User: The target is a YdhG-like domain-containing protein from a Marinimicrobia bacterium. What site does this 87-residue minibinder cover?

Target sequence: MNKRADYGNNADGWFAALDDSIAPVATELRSLIQKAAPDATECIKWGMPNYEKDGSICAIRTGKEFVALQFGPIGTSLEDSDGLLEGTGKAMRHVKIRSKTNLKKRLFTSWIKQAAKG

Starting binder: SEEEAERELEEYVEERAEEAIREIVEEGSEEAYDELLELPMVNPRRLREVLRRVFGDEEIREAFIEKMKGLESFDEDVVRSLVNEAQ

Predicted starting complex, target first:
Amino acid sequence: MNKRADYGNNADGWFAALDDSIAPVATELRSLIQKAAPDATECIKWGMPNYEKDGSICAIRTGKEFVALQFGPIGTSLEDSDGLLEGTGKAMRHVKIRSKTNLKKRLFTSWIKQAAKG
Amino acid sequence: SEEEAERELEEYVEERAEEAIREIVEEGSEEAYDELLELPMVNPRRLREVLRRVFGDEEIREAFIEKMKGLESFDEDVVRSLVNEAQ
């Protein structure tokens, strides 16, 4: 499977090409985003799935052994009383997910919905 | 205002992108790479302008690629996208 064939509006190939060590987490995160923001457009930009509706909502970023849910300009405005969001930028935050137990569905759904409204 | 917030984010992208690339090249900073990868969502046009300027130096571009291959955050498609946007 060729990752480069997935530029633009179709991310299926991008997810299909993921390393088996992170693919289950990435696929579950994809489903969570689509449920939380059903009106969002999914597209590949900068080598990553991006989710947008009247602006950026979030993106999925991968490393060798993690998947990250990444938020754009309103990241520091997200409700995060437990301090689980990472990042040091002015308006951007993310969370790195190294296992399915780190994929906190209710919390992440709340963040995605907040980002979609903003 | 929204215009003031947008201008501030443009300035942030300008300043942070170049500094982050330097920190990655010199120190292999995972934190700097995390910050660099958030910038496309902030202002992709401004980021591309910085990448073109910085990676116009082939020595910096090659050092960036080699350092990235050793990082936990390495993703070949993303790194290639950053470098190719500079072309």

Reply: It covers several strands and their neighboring loops. There the target offers basic side chains, including Arg61, Lys96 and Arg98, polar Gln70 and His94, and hydrophobic Trp46, Phe66 and Met92. All structures and outcomes here come from computation, and none has been checked by experiment. Each mutant is built on and compared with the baseline, the best design so far.

User: What does Asp34Thr do to the binder?

Reply: It makes a far poorer predicted binder. In helix 2, the binder's Asp34 forms salt bridges with target Arg61 and Lys96 and rests against target His94. Neutral threonine cannot pair with those charges, a likely reason for the drop, though the mutant has no reliable placement to inspect.

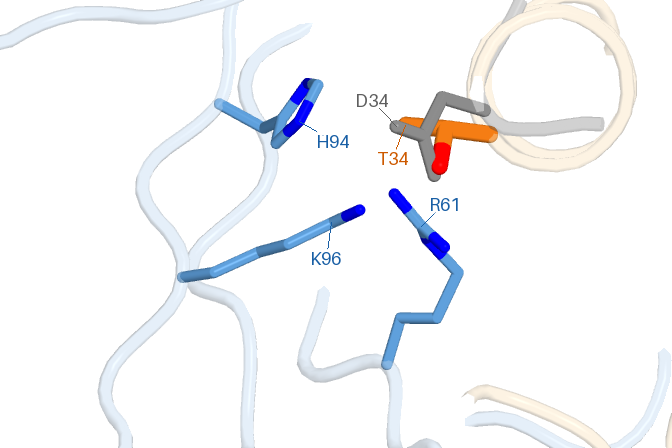
Asp34Thr is overlaid on the earlier pose, with the old side chain gray, the new one orange, and target Arg61, His94 and Lys96 blue. Each close-up shows one of several predicted models, with close polar atoms joined by dashes; the text counts only contacts that most of the models share.

User: And Glu72Tyr?

Reply: This mutant is far inferior by the score. From a binder loop, Glu72 makes a backbone hydrogen bond with target Lys64, touches target Phe66 and forms a salt bridge with target Arg98. Tyrosine keeps only the Phe66 contact, so aromatic packing apparently cannot replace the polar links.

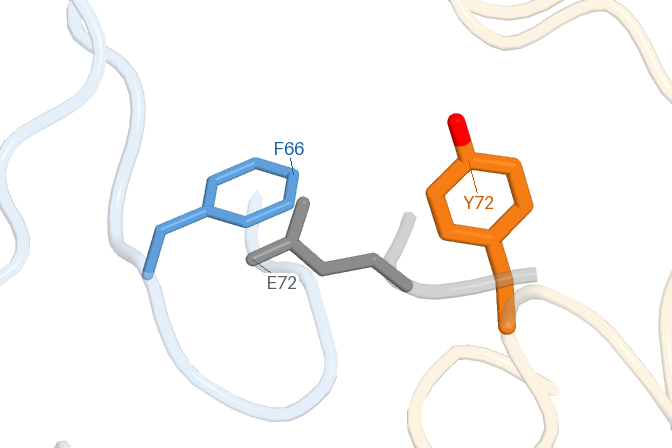
Glu72Tyr appears beside target Phe66, with the old binder overlaid on the new pose.

User: What about Glu35Thr, Leu47Ala and Leu71Val together?

Reply: They are predicted to destabilize the complex. Binder position 35 loses its hydrogen bond to target Thr88, position 47 in helix 3 now hardly reaches target Trp46, and loop position 71 loses its backbone hydrogen bond to target Lys64. The binder also shifts, and its Asp34 parts from target Lys96. No single change can be blamed.

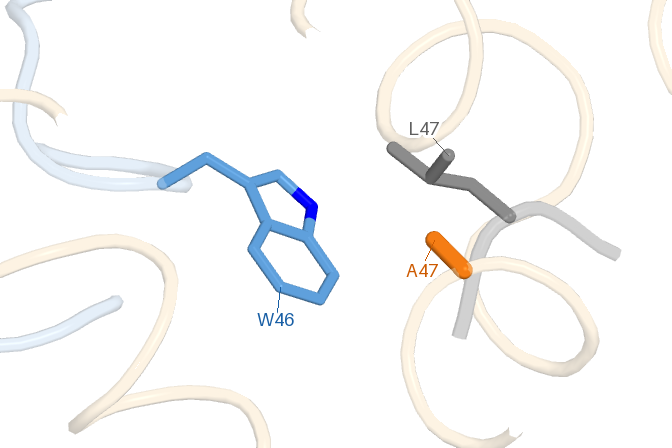
Leu47Ala is shown with target Trp46.

User: How does Val42Leu fare?

Reply: It is a much poorer predicted binder. Val42, in the binder's helix 2, sits against target Met92, whereas leucine finds no lasting contact. The pose moves, and binder Pro44 leaves target Trp46. The longer side chain may not fit the space that valine fills.

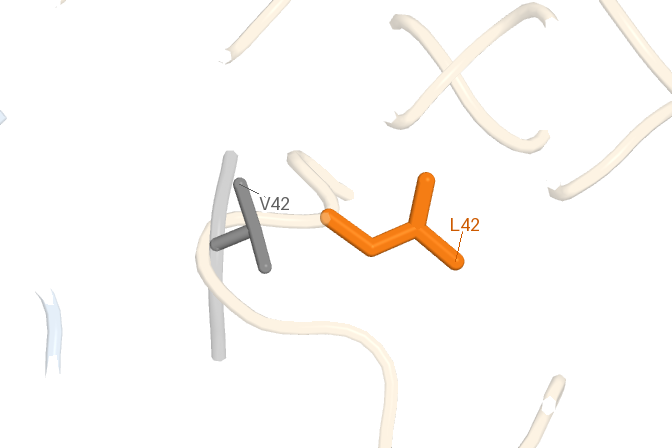
Val42Leu is shown with the old binder overlaid on the new pose.

User: What happens with Ala5Arg, Leu37Thr and Pro40Ser?

Reply: The combination is superior by the score and becomes the baseline. In helix 2, binder Thr37 keeps leucine's packing against target Arg61 and its backbone hydrogen bond to target Gln70, while adding hydrogen bonds to both, as a hydroxyl group allows. Binder Ser40 touches target Trp46 as proline does, and position 5 in helix 1 has no stable contact either way. Threonine looks important, but this mutant cannot separate the three changes.

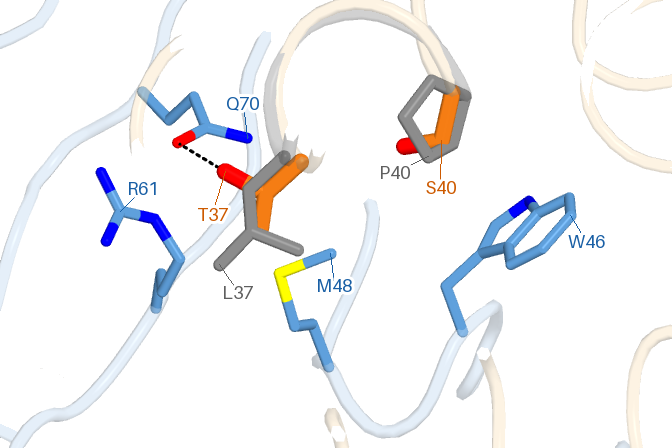
Leu37Thr and Pro40Ser are shown with target Trp46, Met48, Arg61 and Gln70.

User: What does Thr37Leu do on its own?

Reply: The reversal is predicted to destabilize the complex. Leucine retains the packing and the backbone bond but gives up the added hydrogen bonds to target Arg61 and Gln70. This isolates binder position 37 and suggests that its hydroxyl is useful.

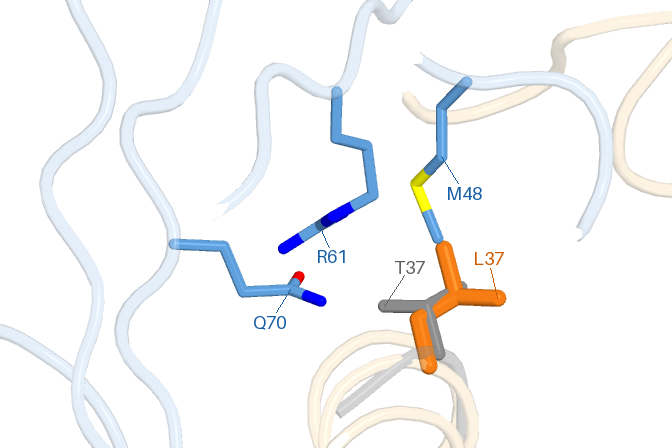
Thr37Leu is shown with target Met48, Arg61 and Gln70.

User: And Thr37Phe?

Reply: By the score, it is inferior. The ring lies against target Met48 and Arg61 but makes none of threonine's hydrogen bonds. New contacts elsewhere, including a salt bridge from binder Asp75 to target Arg4, apparently do not compensate.

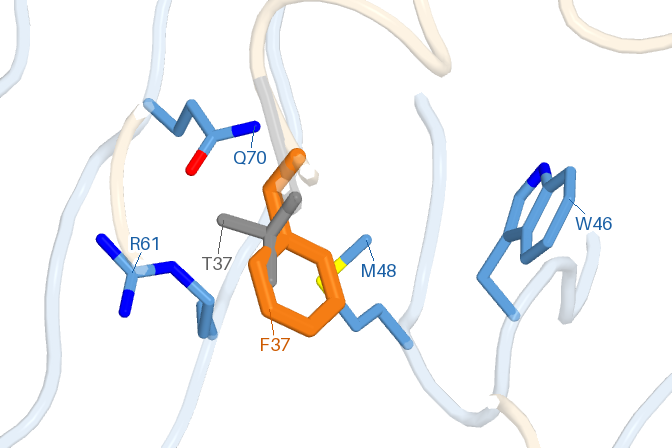
Thr37Phe appears among target Trp46, Met48, Arg61 and Gln70.

User: What about Glu38Lys?

Reply: It is predicted to destabilize the complex greatly. Glu38, in the binder's helix 2, lies against target Gln70 and Met92 and hydrogen-bonds to target His94. With lysine, the binder cannot be placed with confidence. A positive charge plausibly suits this already basic surface poorly.

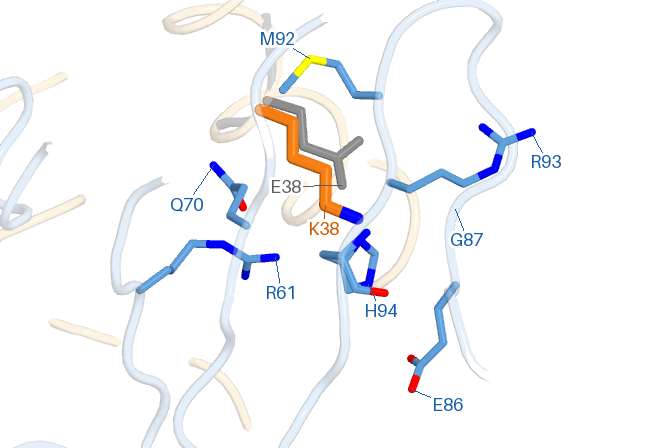
Glu38Lys is overlaid on the earlier pose, near target residues including Arg61, Gln70, Met92 and His94.

User: How does Ala86Gly compare?

Reply: It is a better predicted binder and is carried forward as the baseline. Ala86, in the binder's tail, only grazes target Tyr7, and glycine has no lasting contact. Binder Val78 regains a contact with target Gly47. A more flexible tail might let the neighboring helix settle, but the contacts offer no firm explanation.

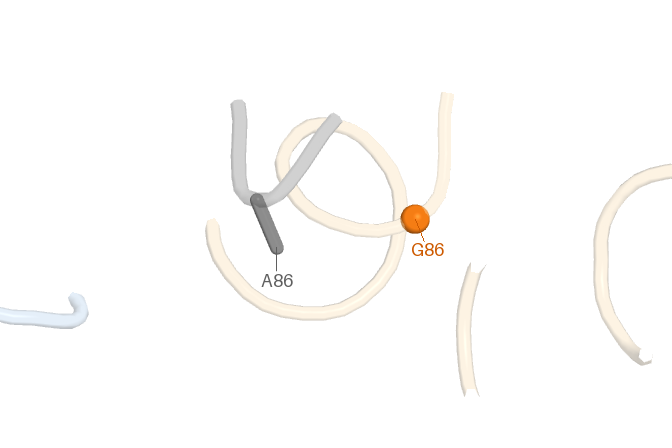
Ala86Gly is shown with the old binder overlaid on the new pose.

User: What does Asp34Leu do?

Reply: The mutant is far inferior by the score. Leucine still touches target His94, but loses the hydrogen bond to it and the salt bridges to target Arg61 and Lys96. Binder Thr37 and Glu38 each lose a hydrogen bond too. Together with Asp34Thr, this suggests that the carboxylate anchors a wider polar network.

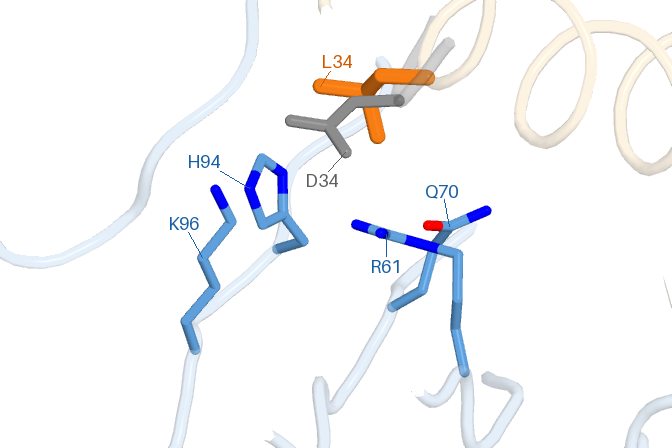
Asp34Leu is shown with target Arg61, Gln70, His94 and Lys96.

User: And Thr37Ile?

Reply: That gives a poorer predicted binder. Isoleucine branches like threonine and nestles against target Met48, Arg61 and Gln70, but the hydrogen bonds vanish. Shape alone seems insufficient here.

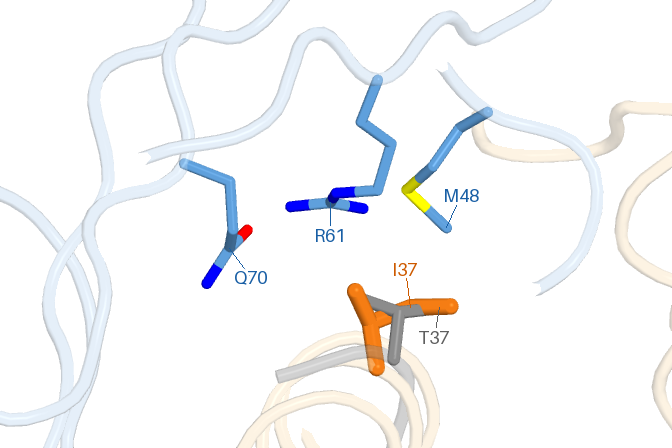
Thr37Ile appears beside target Met48, Arg61 and Gln70.

User: What happens with Leu71Tyr?

Reply: The change is predicted to destabilize the complex severely. Binder Leu71 has a backbone hydrogen bond to target Lys64, and the mutant's placement is uncertain. Tyrosine has the same backbone atoms, so that bond alone does not explain the result. The ring may disturb the loop's shape.

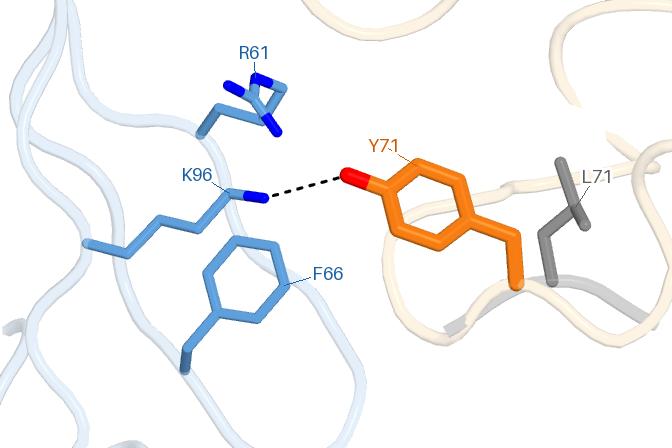
Leu71Tyr is shown with target Arg61, Phe66 and Lys96.

User: How about Asn84Lys?

Reply: It is a far poorer predicted binder. Asn84, in the binder's helix 5, has no persistent target contact, yet the mutant lacks a dependable pose. The contacts leave this unexplained.

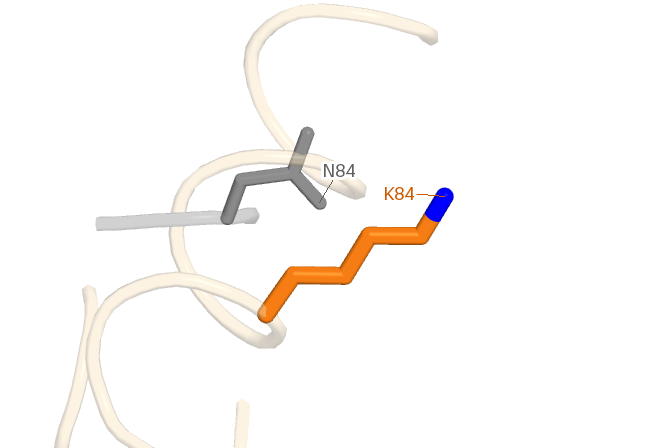
Asn84Lys is overlaid on the earlier pose.

User: And Glu72Leu?

Reply: By the score, it is greatly inferior. Leucine keeps none of glutamate's contacts with target Lys64, Phe66 and Arg98. As with tyrosine, removing the negative charge probably loosens the binder loop's hold.

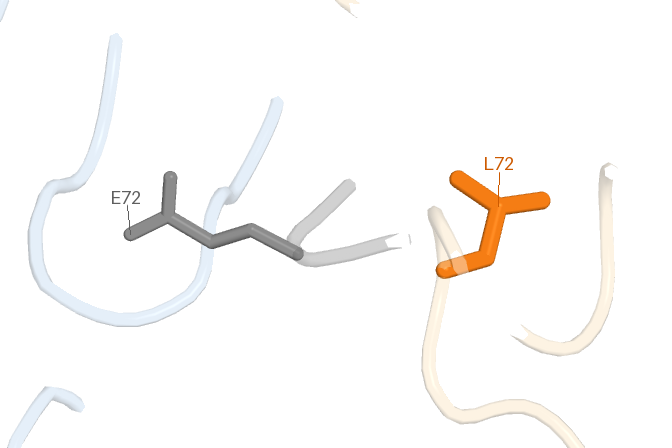
Glu72Leu is shown with the old binder overlaid on the new pose.

User: What does Thr37Leu do now that the baseline carries Gly86?

Reply: It again makes a poorer predicted binder. Leucine only leans on target Arg61, with no hydrogen bonds to it or to target Gln70. The preference for threonine holds in both backgrounds.

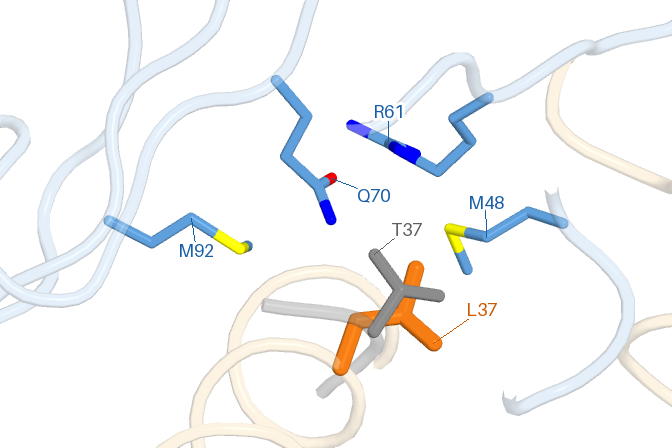
Thr37Leu is shown with target Met48, Arg61, Gln70 and Met92.

User: What about Asp34Pro, Leu47Lys and Asp77Thr?

Reply: Together they are predicted to destabilize the complex greatly. In the baseline, binder Asp34 pairs with target Arg61 and Lys96, binder Leu47 touches target Trp46, and binder Asp77 in helix 5 touches target Gly47. The mutant has no trustworthy pose. The result fits the other replacements of Asp34, but any of the three changes could contribute.

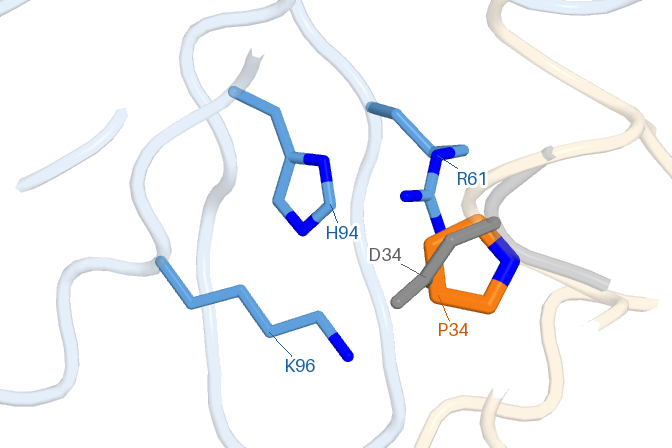
Asp34Pro is overlaid on the earlier pose beside target Arg61, His94 and Lys96.

User: How does Glu85Ala fare?

Reply: It is predicted to stabilize the complex and becomes the baseline. This position in the binder's tail only brushes target Trp46, before and after. Removing a charge beside a hydrophobic patch may help, although the contacts show no clear cause.

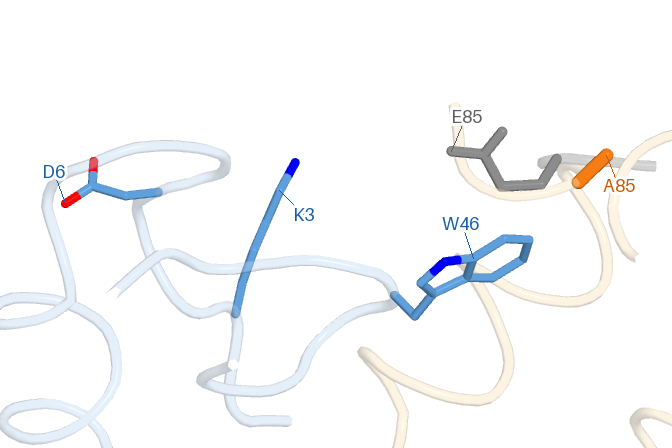
Glu85Ala is shown with target Lys3, Asp6 and Trp46.

User: Which design is best overall?

Reply: The one carrying Ala5Arg, Leu37Thr, Pro40Ser, Glu85Ala and Ala86Gly. It is far superior to the start by the score, and its interface is confidently predicted. In this model, binder Arg5 also hydrogen-bonds to the backbone of target Pro73, though no mutant isolates Ala5Arg or Pro40Ser.

Final binder: SEEERERELEEYVEERAEEAIREIVEEGSEEAYDELTELSMVNPRRLREVLRRVFGDEEIREAFIEKMKGLESFDEDVVRSLVNAGQ

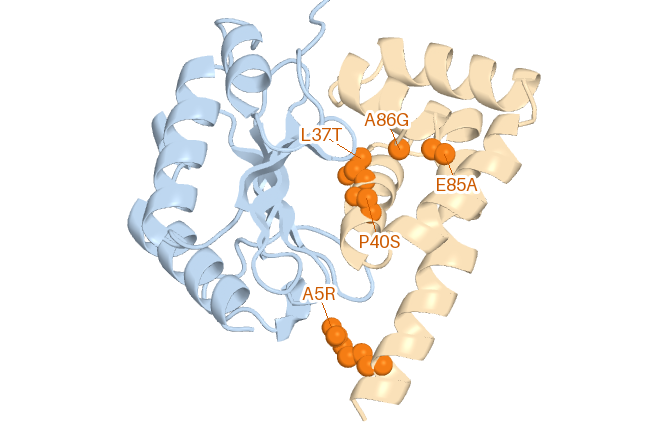
The whole final complex shows the target in pale blue, the binder in pale orange, and side chains that differ from the start as orange spheres.

User: What does this target want from a binder?

Reply: The predictions favor acidic side chains facing its basic and polar surface: binder Asp34 at target Arg61 and Lys96, binder Glu38 at target His94, and binder Glu72 at target Arg98. At binder position 37, they favor small, polar threonine, which hydrogen-bonds to target Arg61 and Gln70, over leucine, isoleucine or phenylalanine.

Hydrophobic contacts complete the modelled interface. Binder Val42 meets target Met92, binder Met41 lies against target Cys58, Ala59 and Phe71, and binder Pro44, Leu47, Leu51 and Leu82 gather around target Trp46. Of these, only Val42 is changed alone.

The predictions also favor small residues at binder positions 85 and 86. They argue against neutralizing or reversing the three key acidic charges, enlarging binder Val42 to leucine or Leu71 to tyrosine, and placing lysine at binder position 84.